Redesigning a minibinder against a Bet v I/Major latex protein domain

The starting design was a 63-residue minibinder that laid one strand and one long helix against its target, a Bet v I/Major latex protein domain-containing protein from Poales. All structures and binding outcomes described here were computed rather than measured.

Target sequence: MEGSLCHEFQTDLPASDVWEVYGSLALGELVPQLLPQVLSKVELVEGDGGAGTVLRVTFPPTGTSGPASYKEKFTVIDNEKYIKEATVIEGGFLDLGFQKYIVRLEIVRQEDGTTIIK

Starting design: QPPATVTVTAMADLKDDVDDDEKEELIRIMKENFSQYYQAFKAVLRVLRKKKALKKAAAKKKQ

The binder's strand, from A4 to L14, ran between two target strands and made backbone hydrogen bonds with both. Its helix covered a largely hydrophobic surface stretching from target F93 and F98 to F9 and Y22. Mutations below are always in the binder, and each variant was made from and compared with the best design so far.

L26->F, in the helix, was predicted to be damaging. The ring met the same target residues as leucine, L96, G97 and F98, but binder K15 and M30 lost touch with F98. The larger side chain may have crowded its neighbors.

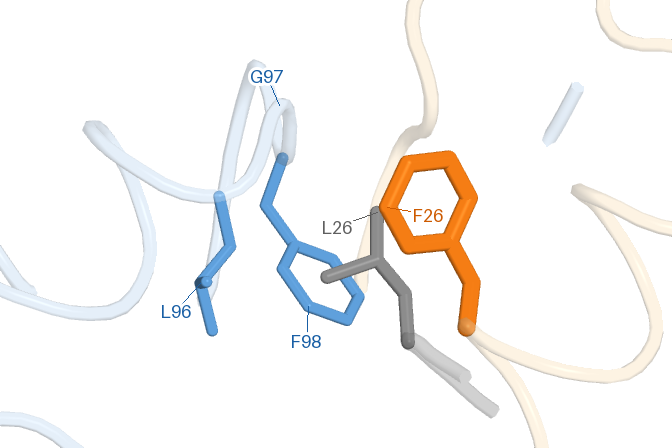
L26->F beside target L96, G97 and F98, with the old side chain gray, the new one orange and target residues blue. Dashes in these pictures mark polar contacts in a single prediction; the text follows the consensus of the predictions, so the two can differ.

The pair P2->L and V47->I was predicted to be tolerated, with no gain. Loop position 2 only grazed the target with either side chain, and isoleucine at helix position 47 leaned on target L34 just as valine had. Neutral variants like this one were not carried forward.

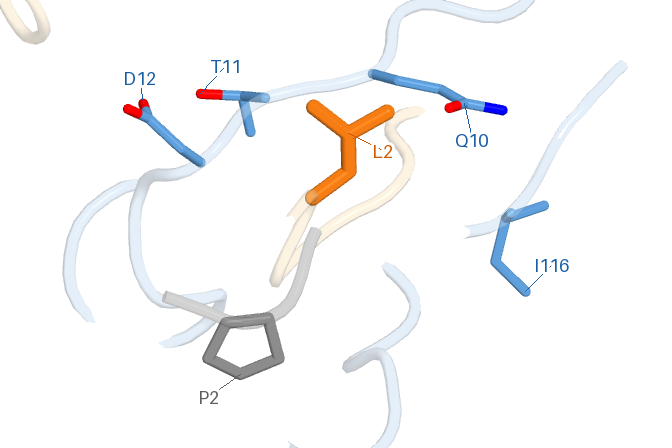
P2->L near target Q10, T11, D12 and I116, with the old binder laid onto the new pose.

In the strand, M11->R was predicted to be neutral. Methionine had rested against target I102 and R104, whereas arginine kept the backbone bond to I102 and formed a salt bridge with target E85. The new charge pair may have roughly repaid the lost packing.

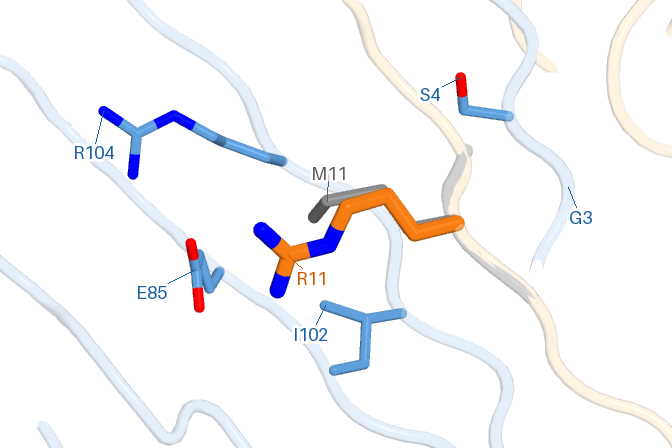
M11->R with target E85, I102 and R104.

The strand mutation V6->D was predicted to be damaging. Valine had nestled among target F9, Y22, L105 and I107. Aspartate kept the backbone pairing but lost L105 and I107. Burying a charge without a partner is costly, which probably explains the result.

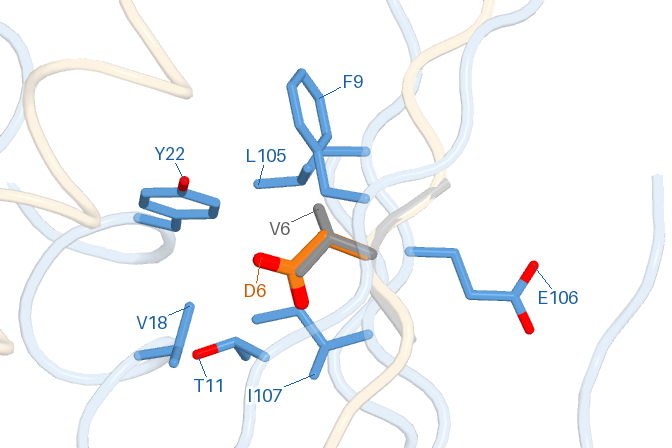
V6->D among target F9, Y22, L105 and I107.

Combining L14->V with N33->H made no appreciable difference to predicted binding. At the end of the strand, valine preserved leucine's contacts with target M1 and F98. In the helix, histidine retained target F93 and the hydrogen bond to Y101, and its added packing against F59 and Y101 brought no evident benefit.

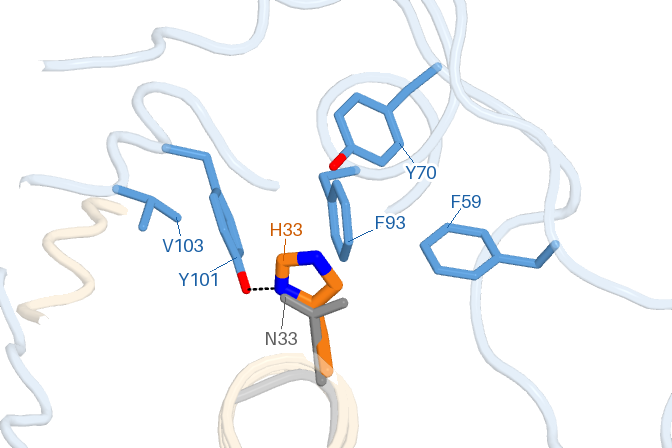
N33->H with target F59, F93 and Y101.

Two helix mutations, M30->A and R49->E, were predicted to be tolerated together. Alanine kept target F98 but no longer reached S4, L5 or Y101. Glutamate gave up the salt bridge with target D12 and hydrogen-bonded to T11. The contacts do not explain why these losses cost so little.

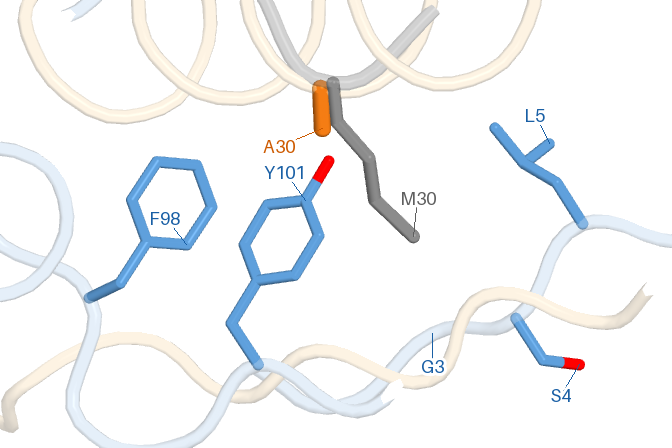
M30->A with target S4, L5, F98 and Y101.

P2->Q left the prediction essentially unchanged. Proline had brushed target T11 to L13, and glutamine lay just as loosely near L13, P14, R109 and Q110, suggesting that this loop position contributed little.

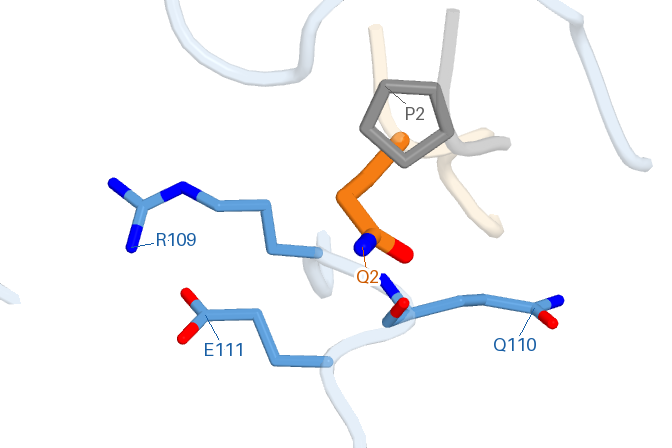
P2->Q near target R109, Q110 and E111.

The variant L14->M was predicted to be tolerated. Methionine held the backbone bond to target M1 but lost leucine's side-chain contacts with M1 and F98. Those contacts were apparently dispensable, at least with another nonpolar residue in place.

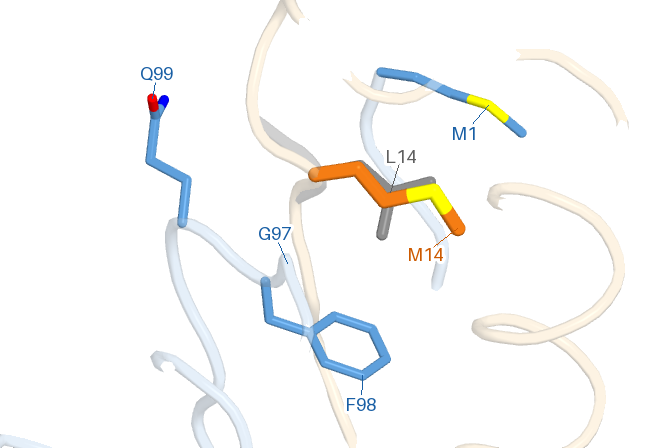
L14->M with target M1, G97, F98 and Q99.

Toward the end of the helix, R49->K was predicted to be neutral. Lysine kept the positive charge, yet it hardly reached target D12 and L13, which arginine had engaged. The salt bridge to D12 thus seemed to add little, as is common for charge pairs exposed to water.

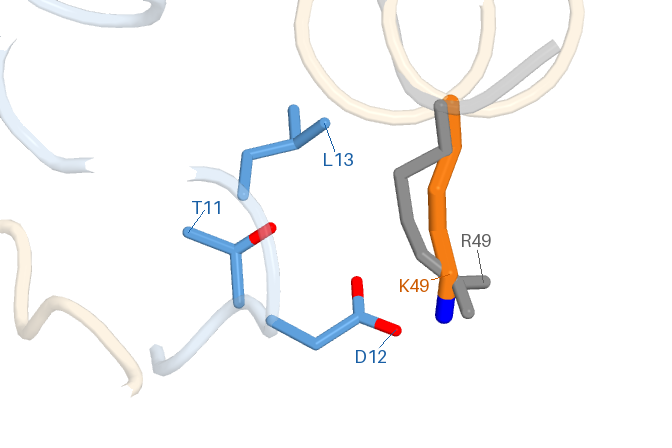
R49->K beside target T11, D12 and L13.

A4->S, at the start of the strand, was predicted to be tolerated without benefit. Serine kept alanine's backbone pairing with target T11 and its contact with A15, and added a hydrogen bond to the backbone of L13. Elsewhere, binder V18 gained target G97 while binder V8 lost target F9.

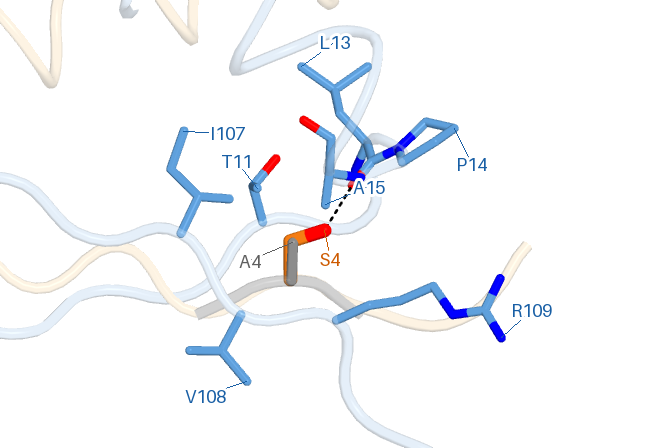
A4->S with target T11, L13, P14 and A15.

With R49->L, predicted binding again stayed level. Leucine lay against target L13 and could form no salt bridge with D12, further evidence that this position did not need a charge. The starting design remained the best design so far.

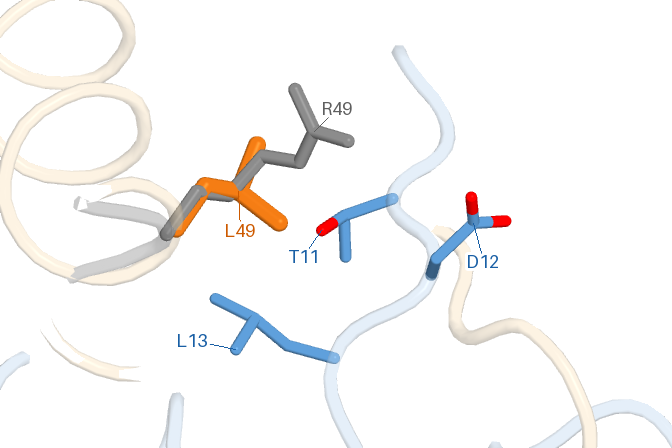
R49->L beside target T11, D12 and L13.

The combination of A4->S and Y37->I was predicted to be advantageous. Serine hydrogen-bonded to the backbone of target L13 and A15. In the helix, isoleucine kept tyrosine's contact with target V103 but dropped its hydrogen bond to Y70. Since A4->S alone had been neutral, the gain presumably came from Y37->I or from the two acting together. A smaller, nonpolar side chain may suit the space beside target V103. Both mutations were carried forward.

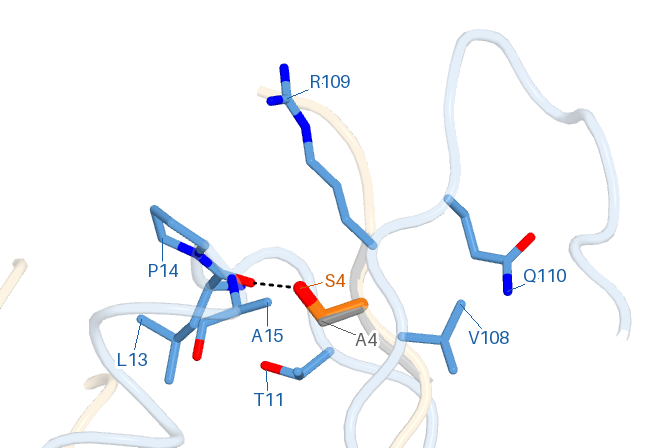
A4->S in the paired variant, with target T11, L13, P14 and A15.

On that new background, F34->Y with I37->L was predicted to be tolerated and was not kept. Tyrosine lay along target L5, C6 and H7 as phenylalanine had, adding a hydrogen bond to the H7 backbone, and leucine took over isoleucine's contact with target V103. Both conservative swaps appeared to preserve the helix's local fit.

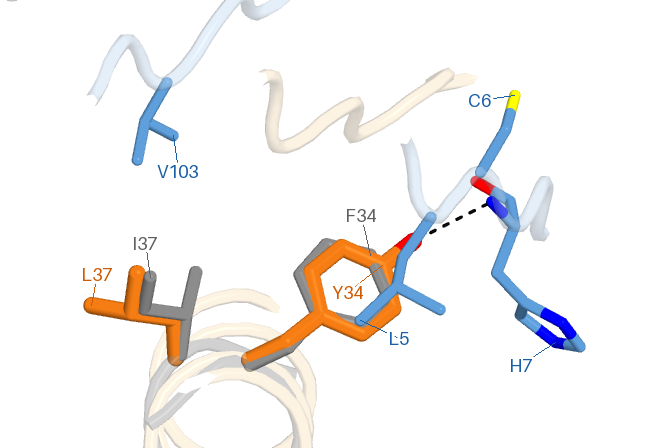
F34->Y and I37->L with target L5, C6, H7 and V103.

Pairing K15->R with R28->M had a neutral predicted effect. In the loop after the strand, arginine kept lysine's hydrogen bonds to target L94 and G97, though not its contact with F98. Methionine at helix position 28 lost the hydrogen bond to target S65 and found no lasting partner, so that bond seemed expendable.

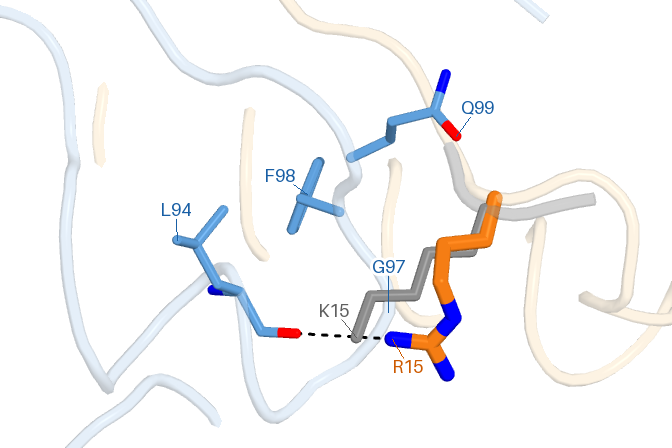
K15->R with target L94, G97, F98 and Q99.

In the middle of the strand, A10->L was predicted to be advantageous. Alanine had offered only backbone pairing with target L5, while leucine kept that and reached the ring of target Y101. Binder D13 and L14 also gained hydrogen bonds to target Q99. The larger hydrophobic side chain probably filled space that alanine had left empty, and it joined S4 and I37 in the best design so far.

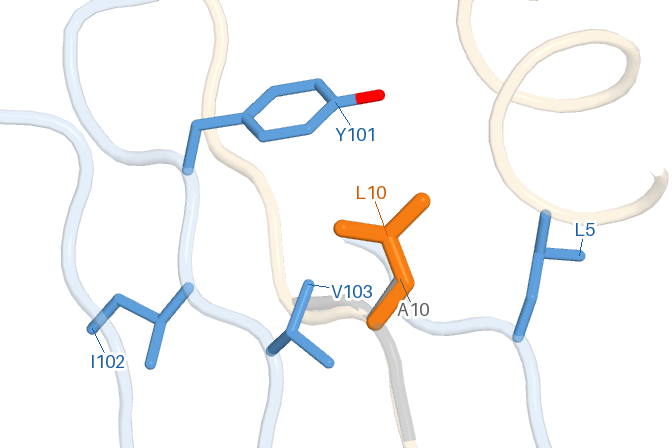
A10->L with target L5, Y101, I102 and V103.

The helix mutation F41->L was predicted to be advantageous. Leucine touched the same target residues as phenylalanine, F9, Y22, L27 and L105, so its own contacts do not explain the gain. Nearby, however, binder V8 picked up target H7 and L105, and binder L45 picked up target T11. Removing the rigid ring may have let strand and helix settle more closely. This mutation was carried forward too.

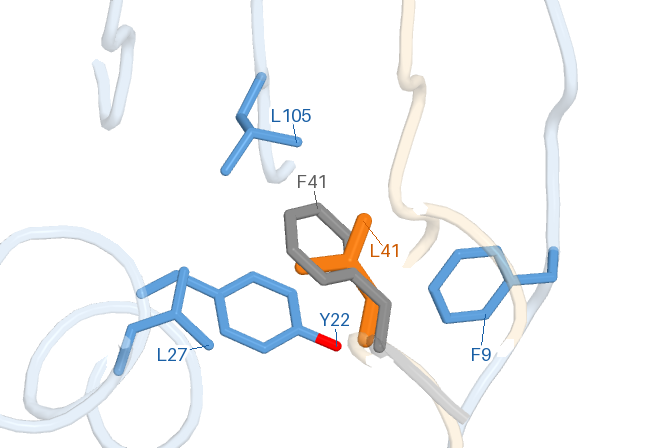
F41->L among target F9, Y22, L27 and L105.

Together, A12->I and L14->I were predicted to be tolerated, with no net gain. Position 12 added side-chain contact with target G3 to those with F98 and Y101. Position 14 stayed on target F98 and moved its backbone bond from Q99 to M1. Losses elsewhere, including the hydrogen bond from binder K15 to target L94, may have offset the extra packing.

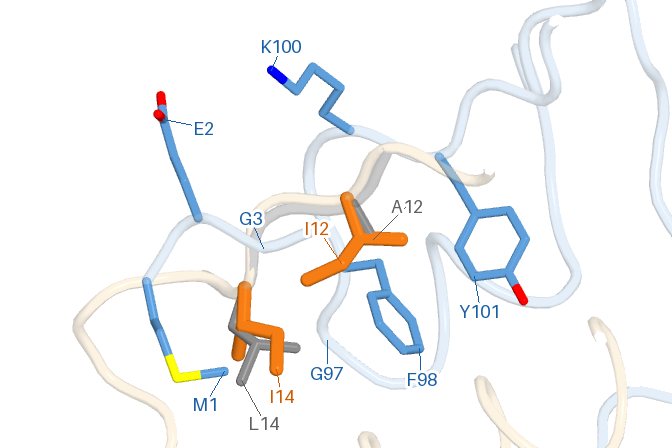
A12->I and L14->I with target M1, G3, F98 and Y101.

L14->E was predicted to be severely damaging. Glutamate left target F98 and Q99 for M1, and binder V8 and M11 lost contact with target H7 and R104, respectively. Methionine had also lost F98, on an earlier background, without penalty. The likelier cause was therefore a negative charge placed in hydrophobic surroundings.

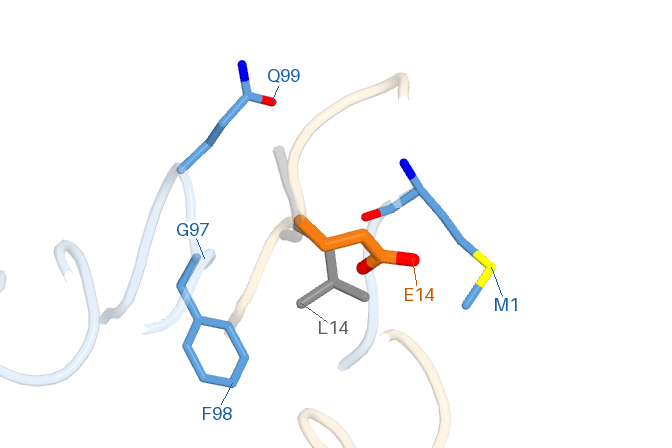
L14->E with target M1, G97, F98 and Q99.

For T5->I, the predicted effect was neutral. Isoleucine kept threonine's backbone pairing with target V108 and its contact with E8, and also reached Q110 and I116. This strand position seemed to contribute mainly through its backbone.

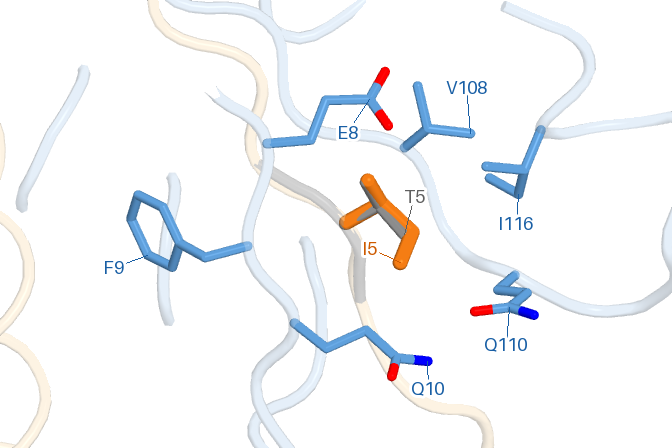
T5->I with target E8, V108, Q110 and I116.

The best design overall carried A4->S, A10->L, Y37->I and F41->L. It was predicted to bind far better than the starting design, and its interface was modelled with confidence.

Final design: QPPSTVTVTLMADLKDDVDDDEKEELIRIMKENFSQIYQALKAVLRVLRKKKALKKAAAKKKQ

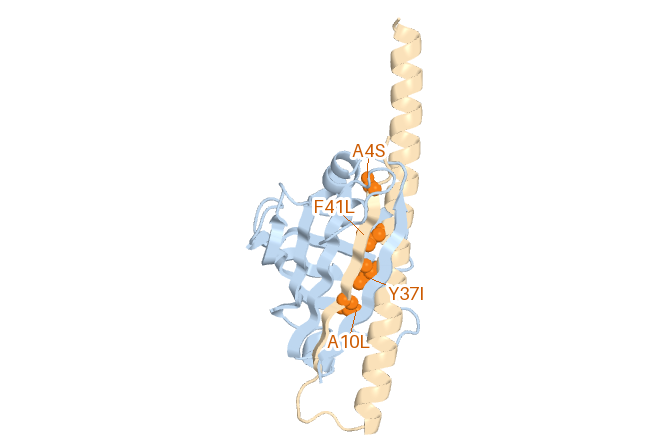
The whole final complex, with the target pale blue, the binder pale orange and the side chains that differ from the start as orange spheres.

For this target, the predictions favor a binder whose strand, positions 4 to 14, pairs with target strands on both sides while its helix covers the adjoining hydrophobic surface. Along the strand they favor valine at 6 facing target F9 and Y22, leucine at 10 reaching target Y101, and a nonpolar residue at 14, where leucine, valine, isoleucine and methionine all served. Serine fits at 4, although it brought no gain alone.

On the helix, they favor medium-sized aliphatic side chains over rings at three places: leucine at 26 beside target F98, leucine at 41 against target F9 and Y22, and isoleucine or leucine at 37 against target V103, the last tested only alongside S4. Position 34 accepts either phenylalanine or tyrosine. Binder positions 2, 5, 11, 28 and 49 appear permissive, and salt bridges at 11 or 49 offer little expected benefit. The predictions argue against added bulk at 26 and against acidic side chains at 6 and, above all, at 14.